# Stepwise changes to a nanobody against a Spirosoma response regulatory domain

The target was a response regulatory domain-containing protein from Spirosoma.

Target sequence: MKSDNKWVALLDEDQDDFMILQQGINTWAPNLELHWFKSFTQFEQLLQTDMNLPSSIVLNGISPTGSEIDWIKRFKLDSRLAKIPIIILTEEYWEAQNQLYRAAGVFDYQPKPVSQSDLKHFIGRISDSITI

Starting nanobody, numbered sequentially rather than by an antibody scheme: QVQLQESGGGLVQAGGSLRLSCATSTHLSNLALVAWFRQAPGKEREFVAVLSLELDLSDYANSVKNRFTISRDNAKNTVYLQMNSLKPEDTAVYYCAAELKDRRKSSTSPGDNWGQGTQVTVSS

The two are predicted to dock like this:
């Protein structure tokens, strides 16, 4: 039942974020599948099926505390998920958070794209997380 | 809303040490992180150090690595910046900033909670 294509999990409550990111993937990384999860619970339910693991995880705004640190800790403690690159999208960039996320092994942390060039850049970062 | 108050600044000779304190109006368990920034005259505010209170993990700007150490005292609701081997280039106003854990239930943005600053002057 698994696609031959690599796929990216988007954990984000905002459907507009999903629509924008899907457009970017269709344009600049059409071989990647994007799967949207509104909550960590929804993502965990998928992990209990026989579906392949995602090649990358994008987190945005689904933490109950407003910080993605709790989810990073949970992913790093789970042996199935610990090696999957994590990308954090944020509403507001803060260098202190960037330093911590990178120290915690997060692949990338950046603001939500607001232009086509921002979006192209972000899709490139997703592709980088998957390829080496 | 959290209130932050820096202290411990002053005048010190190059090679000396200072310890800055950032006292918070809330238990440190309510915070996600505390960070130190500094601003020299005519320059932009720059990152110095950060402590994740959730991961118990710290990081530093390259210019201060191995000289500065961030730490905490939960009983006093205080975060510290130990500054050793100080250089004239470290002269600046030092600010602490914090992020609340539950900012989704709060109207504050990351980095909205800043102290007033404390002056550090390192003489050559």
């Amino acid at each position: 039942m698994k696609s031959d294509n690599k796929w990216v999990a988007l954990l984000d409550e905002d459907q507009d974020d999903f629509m924008i990111l899907q457009q970017g993937i269709n344009t600049w990384a059409p071989n990647l599948e994007l799967h949207w999860f509104k909550s960590f619970t929804q993502f965990e339910q998928l992990l209990q099926t026989d579906m392949n693991l995602p090649s990358s995880i994008v987190l945005n705004g689904i933490s109950p505390t407003g910080s993605e640190i709790d989810w990073i800790k949970r992913f790093k403690l789970d042996s199935r998920l610990a090696k999957i690159p994590i990308i954090i999208l944020t509403e507001e960039y803060w260098e202190a958070q960037n330093q911590l996320y990178r120290a915690a092994g997060v692949f990338d942390y950046q603001p939500k794209p607001v232009s086509q060039s921002d979006l192209k850049h972000f899709i490139g970062r997703i592709s980088d997380s998957i390829t080496i | 809303q959290v209130q932050l108050q820096e202290s411990g600044g002053g005048l010190v000779q190059a090679g000396g040490s200072l310890r800055l304190s950032c006292a918070t109006s809330t238990h440190l368990s309510n915070l996600a992180l505390v960070a130190w920034f500094r601003q020299a005259p005519g320059k932009e505010r720059e990152f110095v150090a950060v402590l994740s209170l959730e991961l118990d993990l710290s990081d530093y700007a390259n210019s201060v690595k191995n000289r500065f150490t961030i730490s905490r005292d939960n009983a006093k609701n205080t975060v510290y910046l130990q500054m050793n081997s100080l250089k004239p280039e470290d002269t600046a106003v030092y600010y602490c900033a914090a992020e609340l854990k539950d900012r989704r239930k709060s109207s504050t943005s990351p980095g909205d909670n800043w102290g007033q600053g404390t002056q550090v002057t390192v003489s050559s």

All structures here were computed, and each change in binding reflects how a prediction model scored that variant's interface, not a measurement.

## Step 1: K105R

K105R, in the binder's CDR3, left the design about level by the score with its parent, the starting nanobody. Neither lysine nor arginine held a steady contact with the target, so swapping one positive side chain for another probably mattered little. Binder E54 lost its packing against target I69 at no evident cost. The change was not kept.

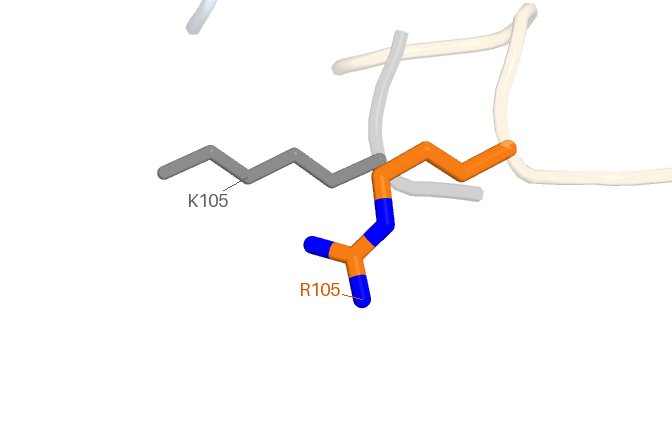
K105R, with the old side chain gray and the new one orange; target residues, blue in these close-ups, are too distant to appear here. Dashes in these pictures mark polar contacts in a single prediction; a bond that most other predictions lack is treated as absent in the text.

## Step 2: A35M

With A35M in CDR1, the nanobody was expected to be a far weaker binder. The alanine had only grazed target A96, and the methionine variant could not be placed reliably on the target. A light contact need not mean spare room, and the longer side chain may have crowded this spot. The parent stayed.

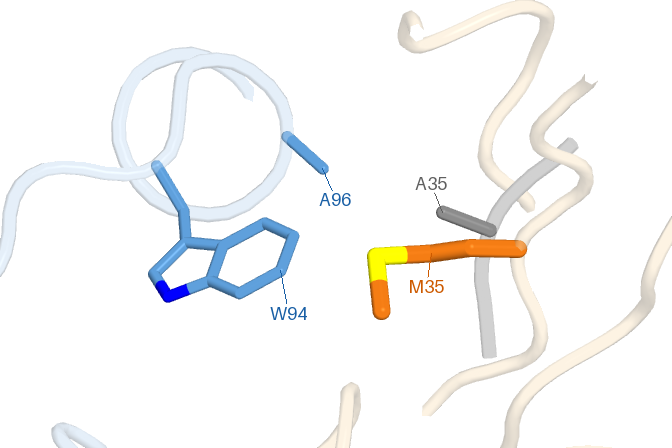
A35M beside target W94 and A96.

## Step 3: A97V and D102E

The CDR3 pair A97V and D102E was inferior by the score and was dropped. In the parent, binder A97 rested against target W94, while binder D102 brushed target P64 and T65. The variant gave no trustworthy pose. Both changes added bulk, but their effects could not be separated.

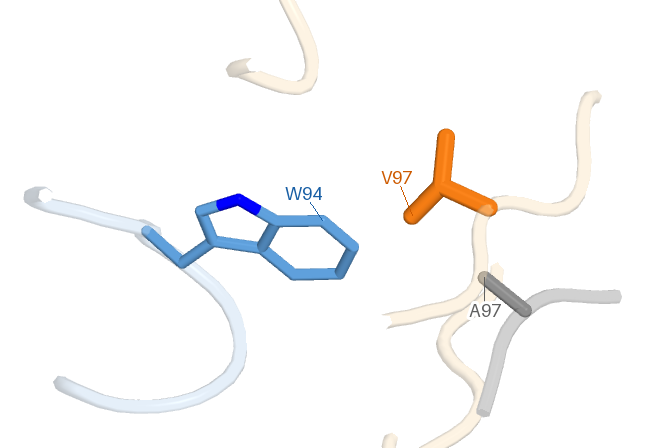
A97V next to target W94.

## Step 4: L33V

L33V, in CDR1, was expected to give a weaker binder and was not kept. The leucine had packed against target W94, Q97 and L100, a largely hydrophobic patch at the start of a helix. With valine the binding arrangement became uncertain. Being a carbon shorter and branched nearer the backbone, it may have fitted the patch less well.

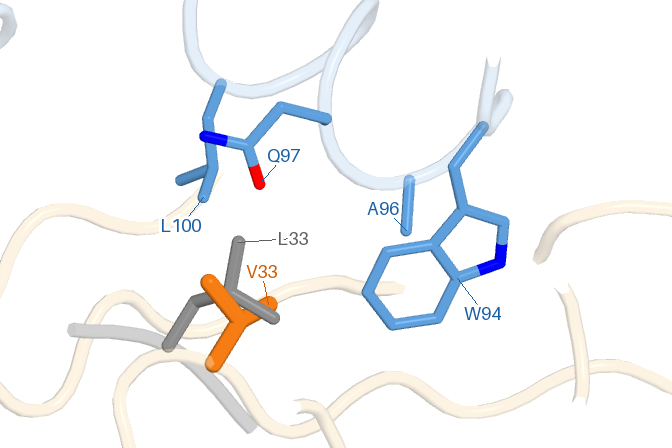
L33V with target W94, A96, Q97 and L100.

## Step 5: L55Q

Changing CDR2 by L55Q made little difference to the score. Leucine had lain against target I69 and K73; glutamine kept the I69 contact and hydrogen-bonded to target D70. Binder D59 gained packing against target Q99, but binder E54 lost its I69 contact and its backbone hydrogen bond to K73. These gains and losses plausibly cancelled, and the parent was retained.

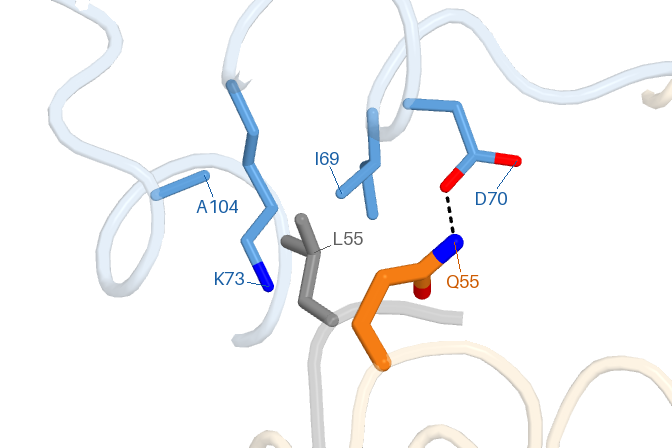
L55Q among target I69, D70, K73 and A104.

## Step 6: L51M and R104K

Together, L51M in CDR2 and R104K in CDR3 were superior by the score, and both entered the parent. Binder residue 51 only skimmed target L100, before and after. The new lysine preserved arginine's hydrogen bond to the backbone of target S63 and added packing against S63 and P64, while binder E54 lost its contacts with target I69 and K73. A closer fit to the target's S63 loop might explain the gain, but neither change was tested alone.

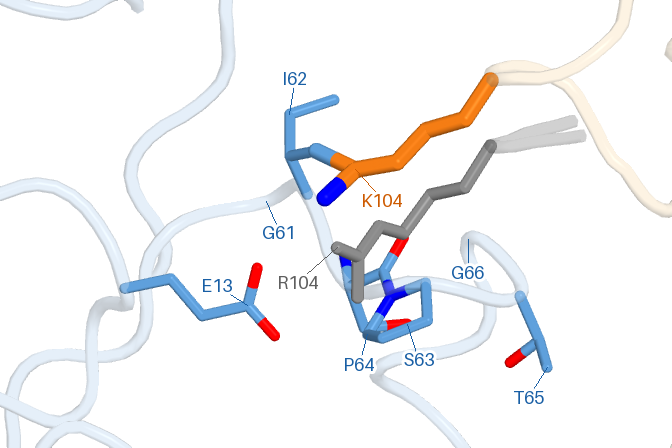
R104K with target E13 and the stretch from G61 to G66.

## Step 7: E54L

The CDR2 change E54L was far inferior by the score and was discarded. The glutamate had sat near target D70, so removing a like charge might have seemed helpful, yet no dependable complex was predicted. The contacts did not explain this result.

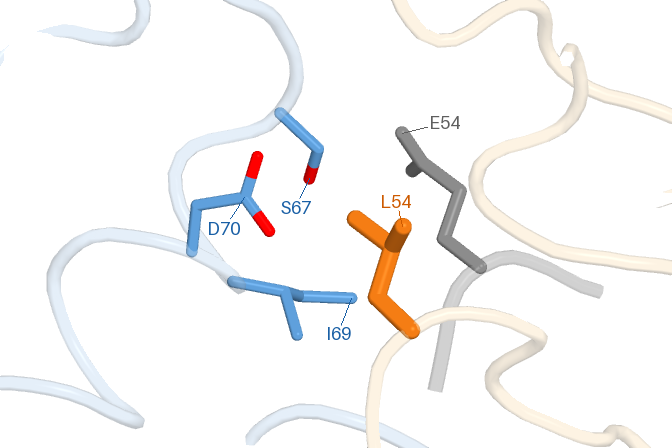
E54L near target S67, I69 and D70.

## Step 8: G111E

A weaker binder was expected from G111E in CDR3, so glycine stayed. It had lightly touched target W94, whereas glutamate found no lasting partner. Binder L33 and E99 gained packing against target Q97 and W94, respectively, but binder K104 lost its hydrogen bond to target S63 and its packing against P64. Adding a side chain may have shifted the CDR3 loop.

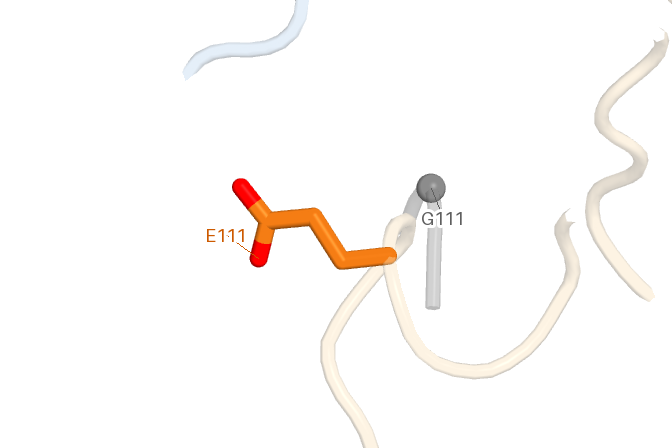
G111E, with the old binder overlaid on the new pose and no target residue near enough to draw.

## Step 9: V50I

V50I, in CDR2, was expected to make a much weaker binder and was set aside. Valine had packed against target L100, and the isoleucine variant had no convincing placement. Such a large cost for one extra carbon suggested a tight fit against the target helix.

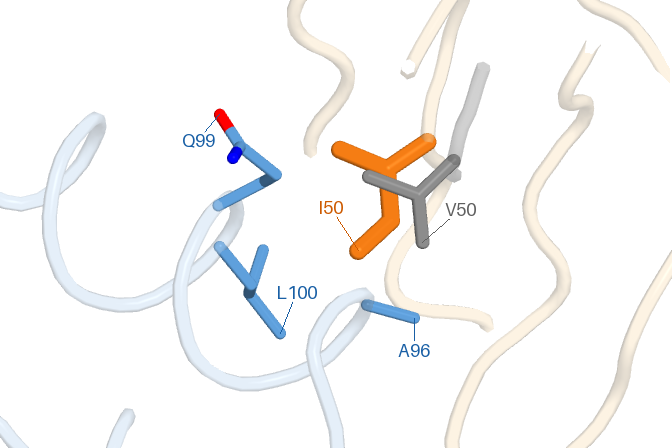
V50I facing target A96, Q99 and L100.

## Step 10: G111P

By the score, G111P was greatly inferior to the parent, which was kept. The glycine had made only glancing contact with target W94, and with proline the pose was unresolved. As glutamate had also hurt, CDR3 may have needed glycine's small size or backbone freedom, both of which proline's ring removes.

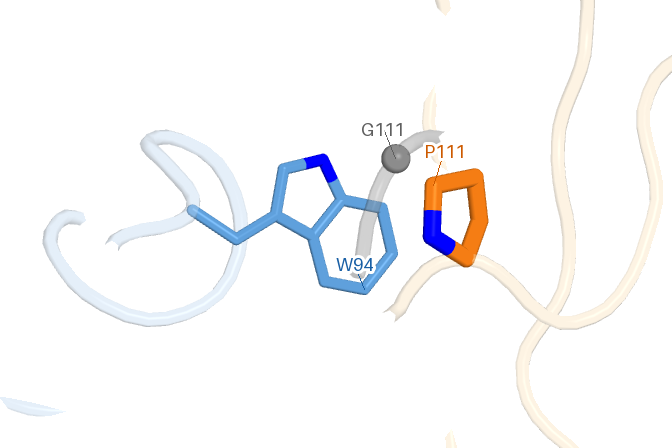
G111P beside target W94.

## Step 11: D59N

D59N, in CDR2, was expected to yield a stronger binder and was carried forward. Aspartate had simply packed against target A103. Asparagine kept that contact, packed against target Q99 and hydrogen-bonded to both its side chain and its backbone. An amide can donate hydrogen bonds where a carboxylate cannot, which probably outweighed the loss of packing between binder K104 and target P64.

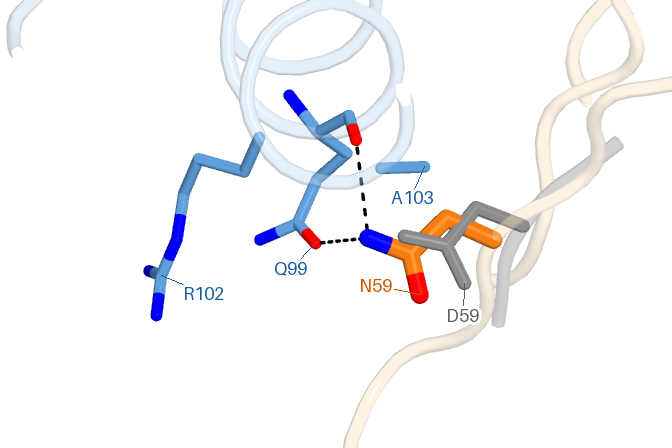
D59N with target Q99, R102 and A103.

## Step 12: V50I

Tried on the parent carrying N59, V50I was again far inferior by the score and was rejected. Valine now contacted target Q99 as well as L100, and isoleucine once more left the complex ill-defined. The repeat supported the idea that space here was limited.

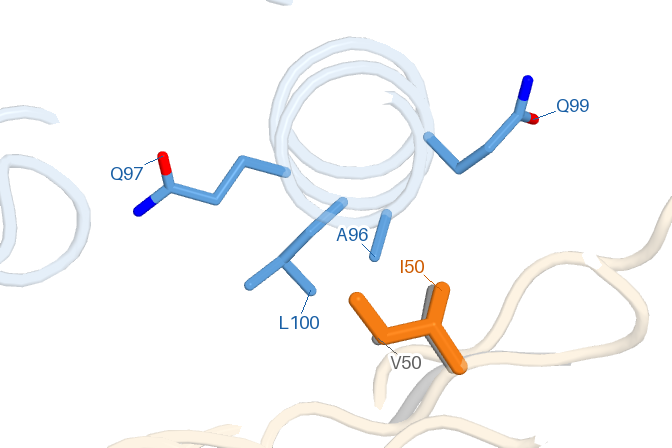
V50I with target A96, Q97, Q99 and L100.

## Step 13: A35D and N59P

Combining A35D with N59P was expected to produce a weaker binder, and neither was kept. The aspartate packed against target W94 and A96, while binder framework residue F37 lost its contacts with both. The proline lay against target Q99, L100 and A103 but lacked asparagine's hydrogen bonds to Q99. A charge in a nonpolar patch, the missing bonds, or both could have been responsible.

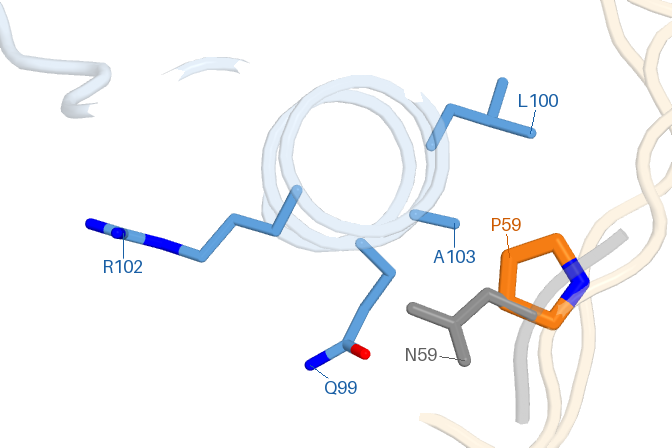
N59P alongside target Q99, L100, R102 and A103.

## Step 14: E54L

On the current parent, E54L was about neutral by the score and was not adopted. Leucine removed the negative charge near target D70 and packed against target I69, with no net benefit. The same change had been very costly in step 7, on a parent that differed only in lacking D59N, so its predicted effect depended on the surrounding sequence.

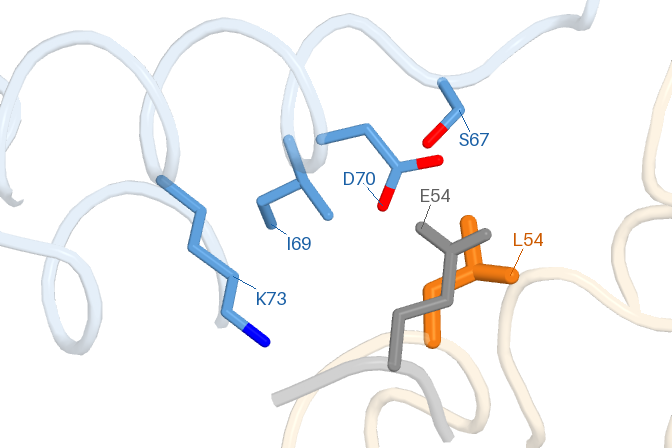
E54L with target S67, I69, D70 and K73.

## Step 15: L33V

Repeated on this parent, L33V was inferior by the score, and leucine stayed. This time a pose was available, in which valine touched target W94 and L100 just as leucine had, and binder A35 and E99 gained packing against W94. Those contacts did not account for the drop, although the shorter side chain may have filled the same space less snugly.

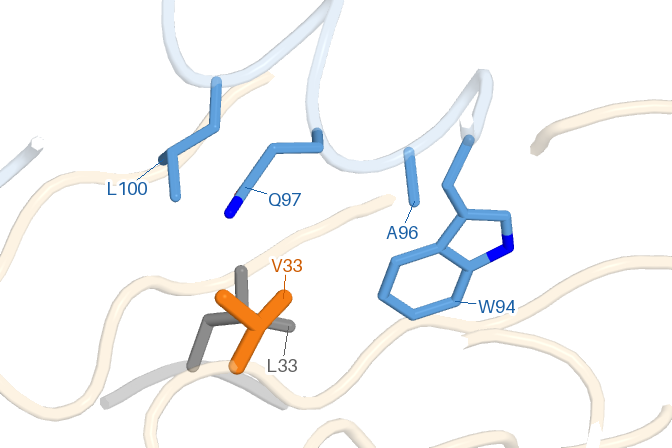
L33V against target W94, A96, Q97 and L100.

## Step 16: L55I

L55I was superior by the score and became part of the parent. Isoleucine kept leucine's packing against target I69 and K73, while binder E54 gained contact with I69 and binder L57 with target L100. Since glutamine had been neutral here on an earlier parent, the benefit may have come from isoleucine's particular shape settling the neighbouring CDR2 residues.

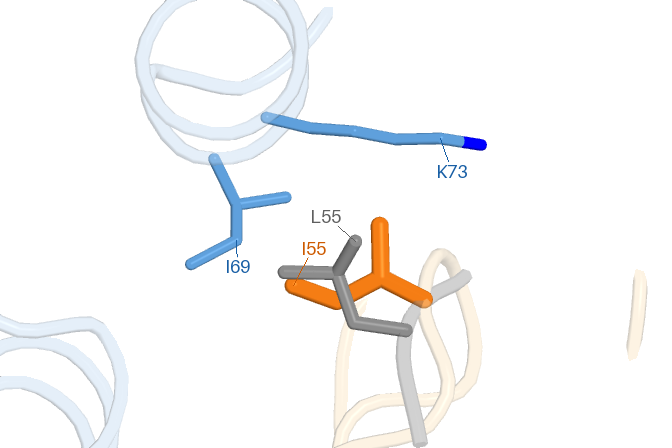
L55I beside target I69 and K73.

## Step 17: L57Y and S109F

With L57Y in CDR2 and S109F in CDR3, the design was expected to be a weaker binder, and the parent stood. Tyrosine retained leucine's packing against target L100, A103 and A104, reached K73, and hydrogen-bonded to the backbone of A103 and A104. Phenylalanine packed against target E92, which serine had only brushed.

However, binder V50 lost contact with target Q99, and binder E54 traded its hydrogen bond to target S67 and its packing against I69 for contact with G66. Either large ring may have gained local contacts at the expense of the wider fit.

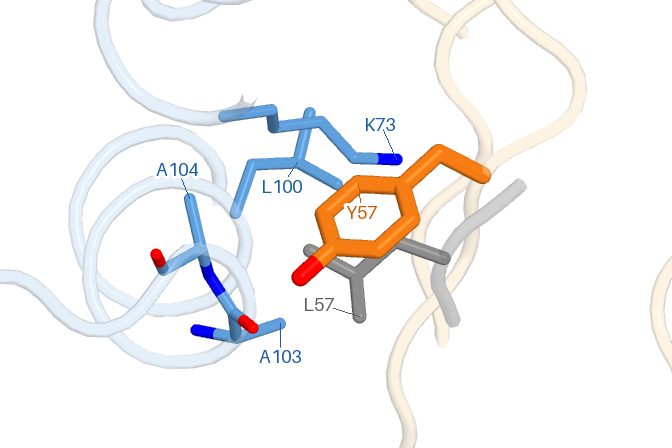
L57Y with target K73, L100, A103 and A104.

## The final design

The best design came from step 16 and carried L51M, L55I, D59N and R104K. It was expected to be a far stronger binder than the starting nanobody, and its interface was predicted with confidence.

Final sequence: QVQLQESGGGLVQAGGSLRLSCATSTHLSNLALVAWFRQAPGKEREFVAVMSLEIDLSNYANSVKNRFTISRDNAKNTVYLQMNSLKPEDTAVYYCAAELKDRKKSSTSPGDNWGQGTQVTVSS

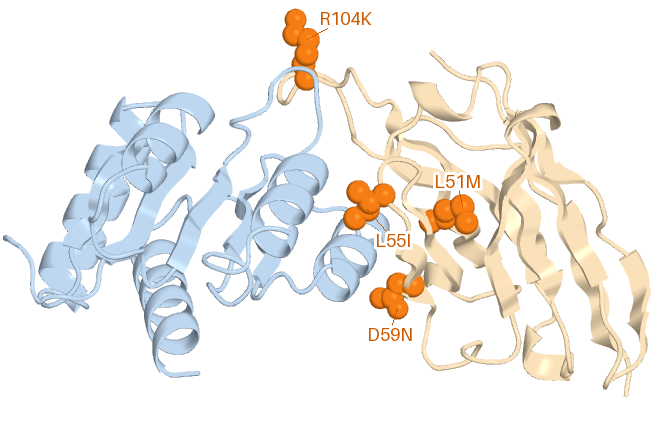
The whole final complex, with the target pale blue, the binder pale orange and the side chains that differ from the start as orange spheres.

## What this target wants from a binder

The predictions favored close hydrophobic packing along the target from W94 to A104. Binder L33, F37, A97, P110 and W114 gathered around target W94, while binder L33, V50, S52 and L57 met target L100, and binder F47 covered target E95, A96 and Q99. Size appeared to matter, with leucine preferred over valine at binder position 33 and valine over isoleucine at 50.

They also favored asparagine at binder position 59, hydrogen-bonded to target Q99, and isoleucine at 55, against target I69 and K73. Binder E99 and E54 supplied hydrogen bonds to target Q97 and S67, respectively. Binder M51 and K104 were favored only as a pair, and neither was among the final design's main contacts.

The predictions argued against enlarging binder A35 or V50 and against replacing G111, and they gave no reward for exchanging E54 for leucine. The pairs A97V with D102E, A35D with N59P, and L57Y with S109F were also disfavored. Overall, they preferred modest adjustments of shape and hydrogen bonding to added bulk.